The target is the outer-membrane lipoprotein LolB from Betaproteobacteria.

Target sequence: MRAVFAALLLAGCASLPPSSADRDGVGDFALEARFALRSERPGEPPAHASGRLSWTHAAGRDAILLSSPFGQGLAEITVDADGARLRSGDGSLRQARDPAALVREATGYALPLGELPAWLLGRTRVPGALSRDAQGRPASLREDGWTVRYTYDDPRPGALPAALTITRESELELRLRIEDWKTP

Starting minibinder sequence: MSLKEVFEFAEEAIENPTEDKIDKALFFLFFSLGSKEAKNSPENRKRIFELHSKLEAILKELQQ

The two are predicted to dock like this:
């Protein structure tokens, strides 16, 4: 009786601690990650780039900072209702109204920036695009010629991903290892 | 940064290597593949991949 009473008091008096953010309830977010990009185009040697990224997705706006593994800024991409901007480490600026066009022009690769915020959260509007693991969490997603594969460190059904591998066959692979999520 | 400036940065990183310089050079070379100078010139594309390969080899040596 004493142990049950003490457990009830703890649950009742302190309120349950705030839950870790559940993936399905996330709207705005920020994250810190290591990234690796690798080209896979036929007829060309493989090439890669790696570093760190910081992403804030909030208030109708995305801000993405790419930096070296040692923390020096290499590029910043911002997207909002007025368009997209890319600022390079030397201070040069490119702008476009269409973020997909900006990225393709600047990088030569069709990076999926428009879809990526939803894919980071395992979300899609395409029926049948998403497969789930035994815990009911997003395991893979295929959309628009892209394949996303998810890895989790946290066993909860509502866990946010710890890693993504995002691949367009015969073009590009992006690996993200997410070190920290922040959700309001 | 122009493709000429990218080549100069990469060549300097080959001559005076540090891991940070090499990581930056690999980043700049990778994203130069989207430039007009690279899209319109097989010679420029070949040079980008050659510099990239040299920098990868040096990076592997520094990490051993």
């Amino acid at each position: 009786m004493r142990a049950v009473f003490a457990a009830l008091l703890l649950a009742g008096c302190a309120s349950l601690p705030p839950s870790s953010a559940d993936r399905d309830g996330v709207g705005d977010f920020a994250l810190e990650a290591r990234f690796a990009l690798r080209s896979e185009r036929p007829g060309e040697p493989p090439a890669h780039a790696s570093g760190r990224l910081s992403w804030t997705h909030a208030a109708g706006r995305d801000a993405i900072l790419l930096s070296s593994p040692f923390g020096q800024g290499l590029a910043e991409i911002t997207v909002d209702a007025d368009g997209a901007r890319l600022r390079s480490g030397d201070g040069s600026l490119r702008q476009a109204r269409d973020p997909a066009a900006l990225v393709r022009e600047a990088t030569g690769y069709a990076l999926p920036l428009g879809e990526l915020p939803a894919w980071l959260l395992g979300r899609t509007r395409v029926p049948g695009a998403l497969s789930r693991d035994a815990q009911g969490r997003p395991a893979s997603l295929r959309e628009d010629g892209w394949t996303v594969r998810y890895t989790y460190d946290d066993p909860r059904p509502g866990a946010l991903p710890a890693a993504l591998t995002i691949t367009r066959e015969s073009e590009l692979e992006l690996r993200l290892r997410i070190e920290d999520w922040k959700t309001p | 940064m122009s493709l000429k400036e990218v080549f100069e940065f990469a060549e300097e990183a080959i001559e005076n290597p540090t891991e940070d310089k090499i990581d930056k050079a690999l980043f700049f070379l990778f994203f130069s593949l989207g430039s007009k100078e690279a899209k319109n010139s097989p010679e420029n594309r070949k040079r980008i991949f050659e510099l990239h390969s040299k920098l990868e080899a040096i990076l592997k040596e520094l990490q051993q």

All structures and binding effects described here come from computational models, and none is an experimental result.

The first mutant, F27Q, is predicted to bind much more weakly than the starting design, our initial baseline. Phe27, on the binder's second helix, rests against the target's Phe35, Ala49, Leu66 and Leu74. With glutamine, the model finds no reliable binding position, probably because a polar amide is a poor partner for this oily patch.

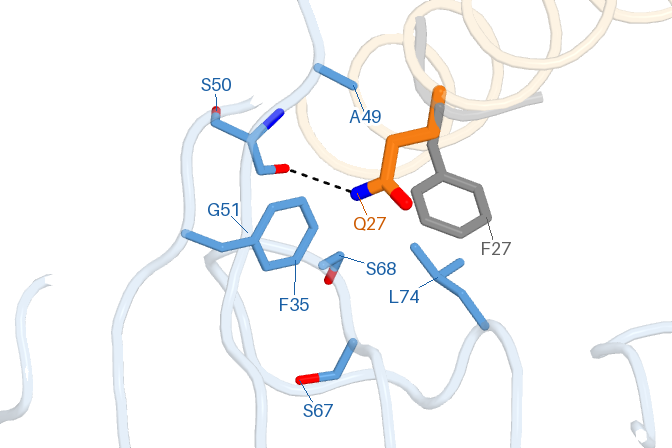
F27Q near target Phe35, Ala49 and Leu74, with the old side chain gray, the new one orange and target residues blue. Dashes in these pictures mark polar contacts in a single prediction; only those that persist from model to model count as bonds in the text.

Combining D20E, L26F, F31Y and R45Y also makes the modelled interaction far weaker. In the baseline, binder Asp20 hydrogen-bonds to target Ser68, Phe31 lies against target Leu37 and Thr107, and Arg45 forms a salt bridge with target Glu44. Leu26 only grazes the surface. Tyrosine cannot make that salt bridge, but with the mutant's placement uncertain, no single mutation can be blamed.

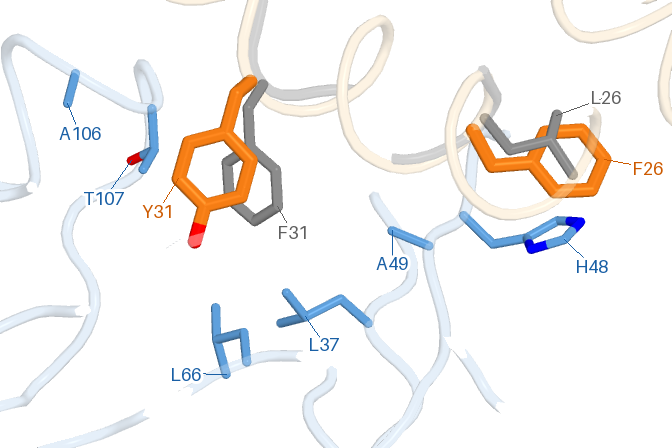
F31Y and L26F overlaid on the baseline pose, near target Leu37, His48, Ala49 and Thr107.

L33V with F49V is far inferior by the score. Binder Leu33 just brushes target Tyr109, whereas Phe49, on the third helix, covers target Glu44, Pro45 and Ala47. A short valine may not reach across that stretch, though the mutant has no dependable pose to confirm this.

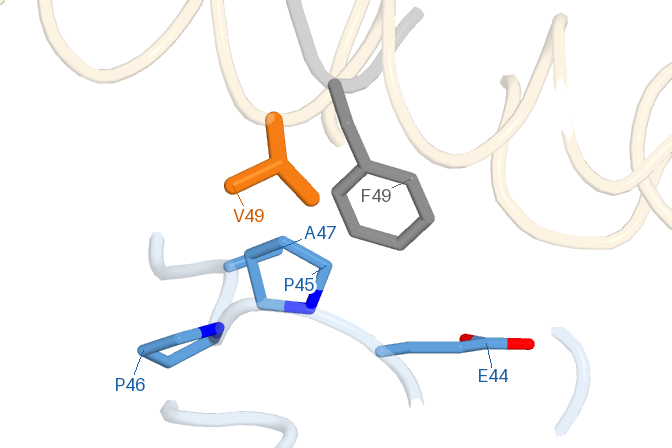
F49V beside target Glu44, Pro45, Pro46 and Ala47.

With F30D, predicted binding falls sharply. Binder Phe30 is the centerpiece of the interface, touching the target's strand residues Leu37 to Ser39 and Ala47 to Ala49, along with Tyr109 and Leu172. Aspartate removes the ring and puts a charge in a sheltered spot, which likely explains why the binder no longer docks convincingly.

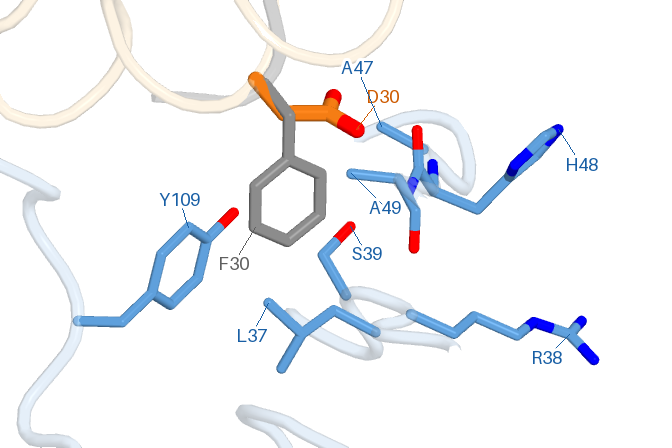
F30D overlaid on the baseline pose, among target Leu37, Ser39, Ala49 and Tyr109.

The pair R45D and E56T weakens the modelled interaction greatly. Binder Arg45 sits near the like-charged target Arg41 but pairs with Glu44, and aspartate would turn that attraction into repulsion. Threonine may also be too short to keep binder Glu56's hydrogen bond to target His48. Either could matter, and no clear pose emerges.

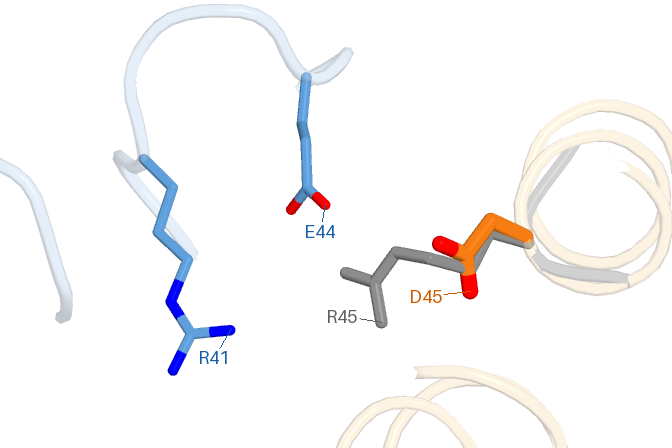
R45D overlaid on the baseline pose, near target Arg41 and Glu44.

A mutant carrying D20A, F30L, G34P and H52I is predicted to bind more weakly. It gives up the side chain that bonds to target Ser68, the central aromatic ring, and the histidine that bonds to the backbone of target His48. Proline could also distort the binder's second helix near target Thr107 and Gly108. The placement is unreliable, and these effects cannot be separated.

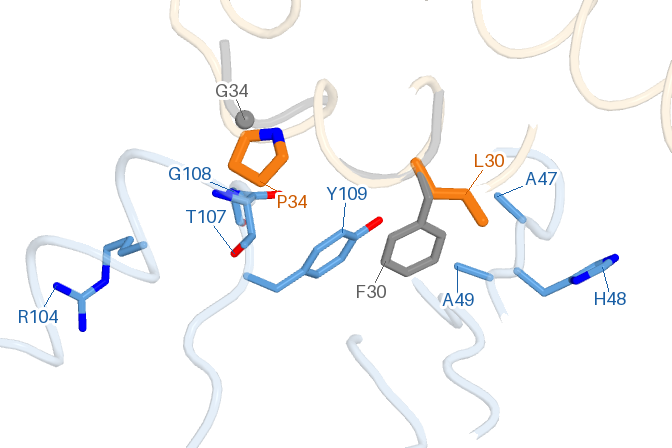
F30L and G34P overlaid on the baseline pose, near target Ala49, Thr107, Gly108 and Tyr109.

F27V leaves predicted binding about the same, so the baseline stays. Valine still touches target Ala49 and Leu74 but no longer reaches Phe35 or Leu66. Binder Lys24 also loses its packing against target Gln72, and Phe30 its contact with Leu172. Set beside the glutamine result, this suggests that nonpolar character matters more than size at position 27.

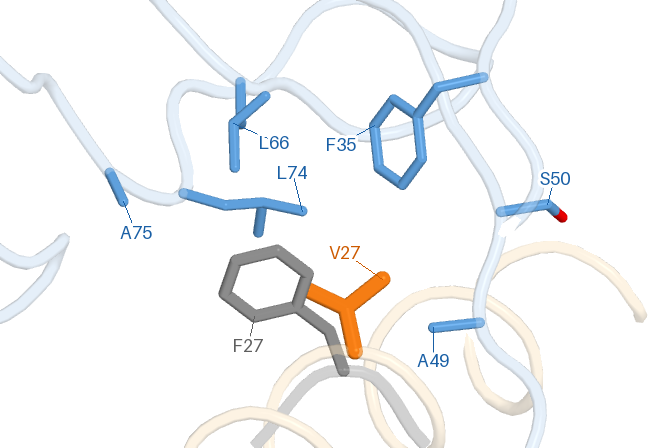
F27V near target Phe35, Ala49, Leu66 and Leu74.

Pairing F30A with L33W gives a design that is far inferior by the score. Alanine leaves most of the space beneath Phe30's ring unfilled. A tryptophan on the next turn of the binder helix, near target Tyr109, apparently cannot compensate, and the model fails to settle on an arrangement.

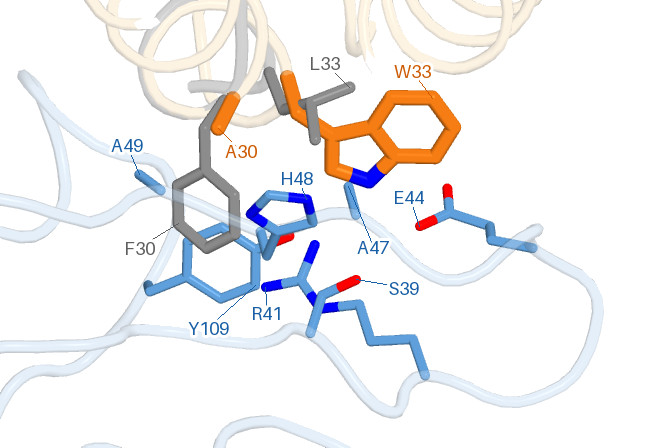
F30A and L33W overlaid on the baseline pose, near target Ser39, Ala47 and Tyr109.

The modelled interaction gets weaker with H52T alone. Binder His52 lies against target Ala47 and His48 and hydrogen-bonds to the latter's backbone. Threonine can form hydrogen bonds too, but is probably too short to make this one, and the pose becomes uncertain.

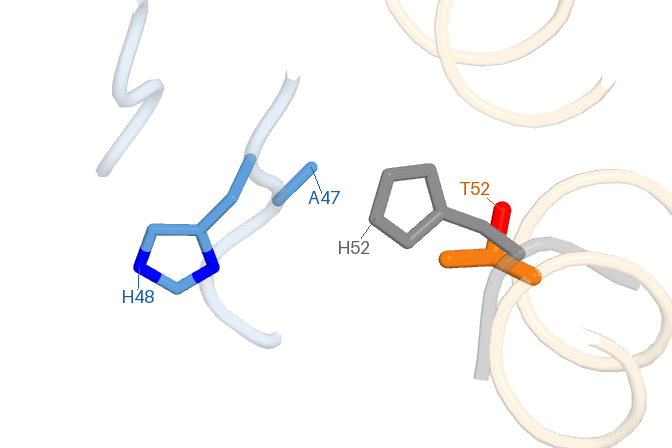
H52T beside target Ala47 and His48.

Together, E19Q, F27E, F31W and F49M are predicted to bind much more weakly. The original side chains meet target Phe70, the Leu66 patch, Leu37 and Pro45, respectively. A charge at binder position 27 is a plausible culprit, given how glutamine fared, but the mutations arrive together and yield no trustworthy pose.

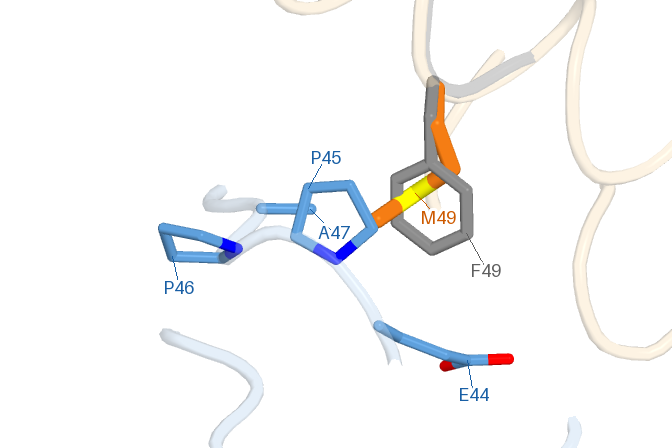
F49M overlaid on the baseline pose, beside target Glu44, Pro45 and Ala47.

F30L plus F49I makes the modelled interaction much weaker. Both replacements are hydrophobic, yet the binder finds no stable placement. Branched side chains may be poor substitutes for flat rings against the target's strands and the loop around Pro45.

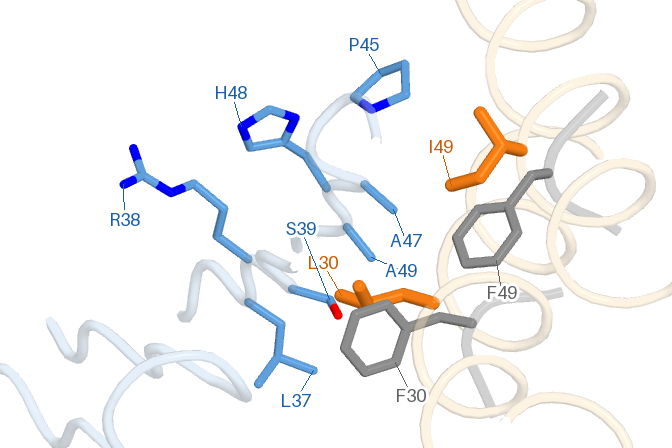
F30L and F49I near target Leu37, Ser39, Pro45 and Ala47.

F49H with E56D is predicted to bind more tightly and becomes the new baseline. Binder His49 keeps a ring against target Pro45 and, while losing Ala47, adds a hydrogen bond to Glu44. Asp56 preserves the bond to target His48, and binder Phe28 now touches target Leu74. A polar ring seems well suited to this acidic, proline-rich loop, although neither mutation is tested alone.

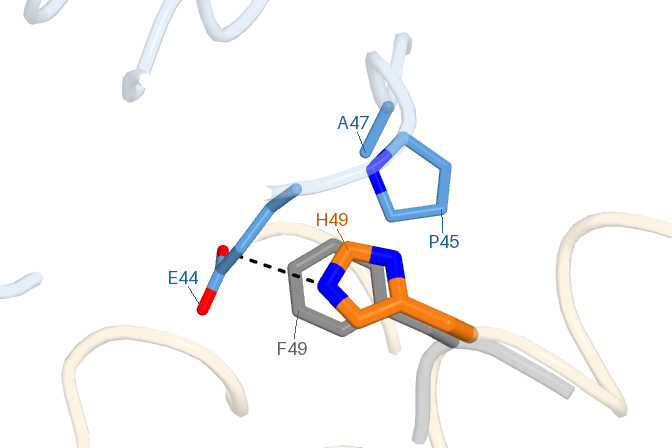
F49H beside target Glu44, Pro45 and Ala47.

On this new baseline, F30L with H49L is inferior by the score. The binder shifts to a different pose, in which Leu30 touches only target Arg38 and Glu173 and Leu49 makes no lasting contact. The two rings may be what holds the helices in register.

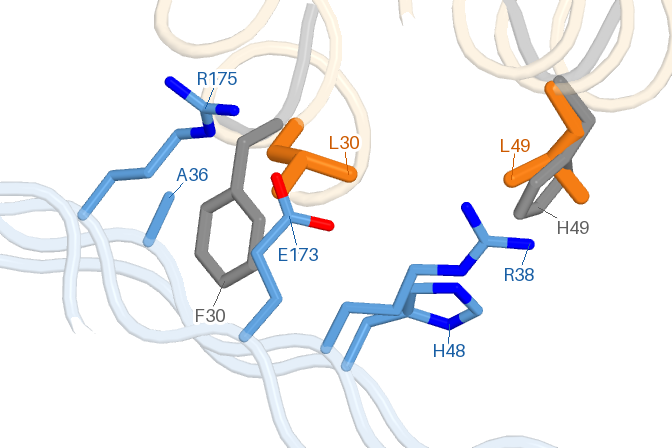
F30L and H49L, with the old binder overlaid on the new pose, near target Arg38, His48 and Glu173.

With D23N, the modelled interaction gets stronger, and the mutation is carried forward. Binder residue 23 lies against target Pro69 both before and after, so the contacts do not explain the gain. A neutral amide may simply be easier to bury beside proline than a charged carboxylate.

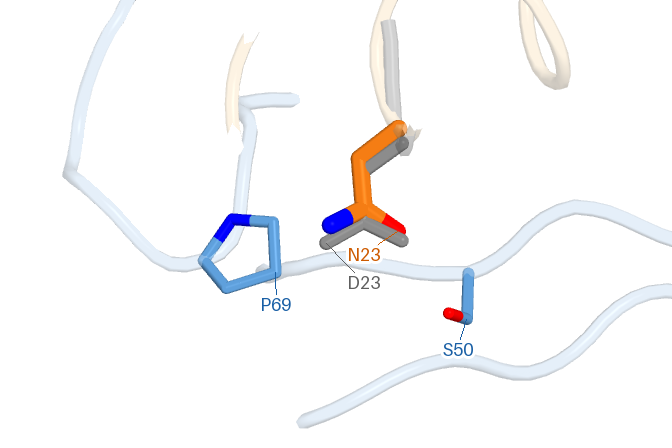
D23N near target Ser50 and Pro69.

F30S is predicted to bind far more weakly, and its position on the target is poorly defined. Serine is uncharged, so aspartate's charge was probably not the whole problem at this site. The common loss is the large ring spanning target Leu37, Ala49 and Tyr109.

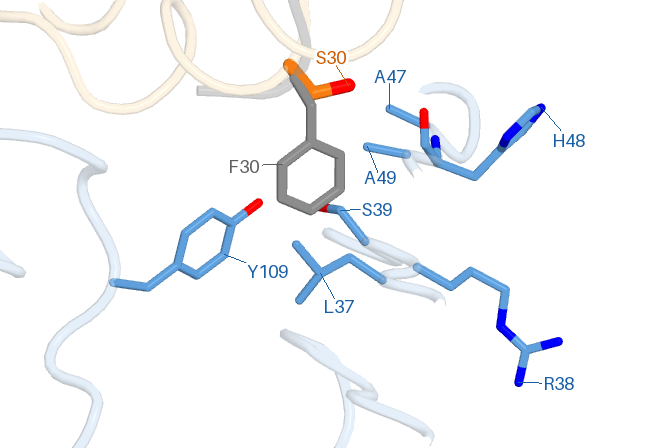
F30S overlaid on the baseline pose, among target Leu37, Ser39, Ala49 and Tyr109.

K36D with H49I proves far inferior by the score. Binder residue 36, in a loop, has no persistent target contact as either lysine or aspartate. Ile49 still touches target Pro45 but cannot hydrogen-bond to Glu44. That loss is the visible change, though the charge reversal could contribute indirectly.

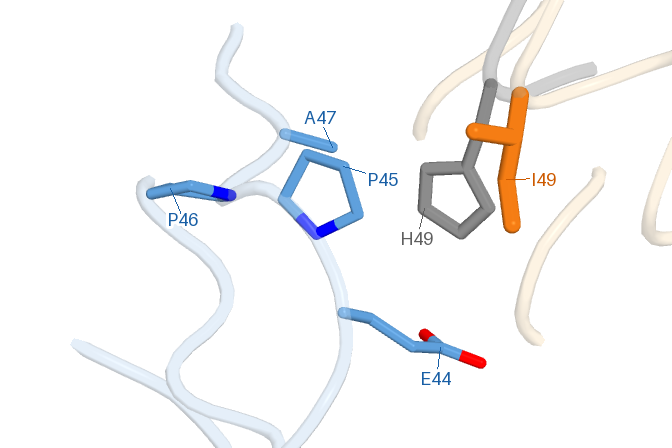
H49I beside target Glu44, Pro45, Pro46 and Ala47.

The combination of E19A, L26M, R47K and D56E is predicted to bind more tightly and becomes the baseline. Binder Ala19 still meets target Phe70, now without a charge beside the ring. Met26 only skims target His48 and Ala49, Lys47 makes no regular contact, and the restored Glu56 keeps the hydrogen bond to His48. Binder Asn23 gains a hydrogen bond to the backbone of target Ser50, which may help, but no one mutation can take the credit.

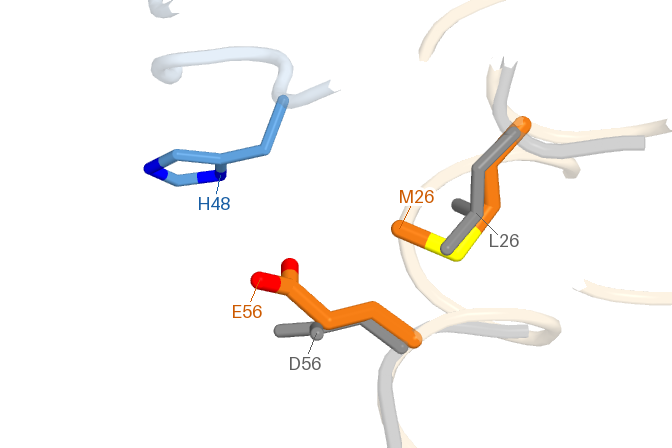
D56E and L26M near target His48.

That mutant is the best design overall. It differs from the start by E19A, D23N, L26M, R47K and F49H, has a confidently modelled interface, and is predicted to bind much more tightly.

Final sequence: MSLKEVFEFAEEAIENPTADKINKAMFFLFFSLGSKEAKNSPENRKKIHELHSKLEAILKELQQ

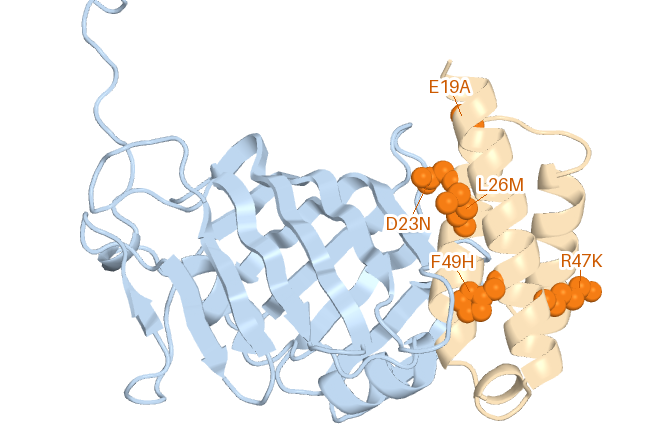
The final complex, with the target pale blue, the binder pale orange and side chains that differ from the start as orange spheres.

For this target, the predictions favor a hydrophobic center on the binder's second helix. Phe30 spans the target's strands around Leu37 and Ala49, and every mutant that replaces it fares worse. Position 27 needs a nonpolar side chain for the patch around target Leu74, with phenylalanine and valine about equal. Phe31 extends this center toward target Thr107 and Tyr109, though it is never changed alone.

Around the center, the models favor polar residues with the right reach. On the binder's third helix, these are His49 and Arg45 facing target Glu44, His52 at the backbone of target His48, and glutamate or aspartate at position 56 for the same histidine. At the start of the second helix, neutral Asn23 is preferred to aspartate beside target Pro69, while Asp20 bonds to target Ser68 and Gln72. The choices to avoid are polar or charged side chains at binder position 27, small or charged ones at 30, and threonine at 52. Aliphatic residues at 49 also look unfavorable, although they are only tried alongside other mutations.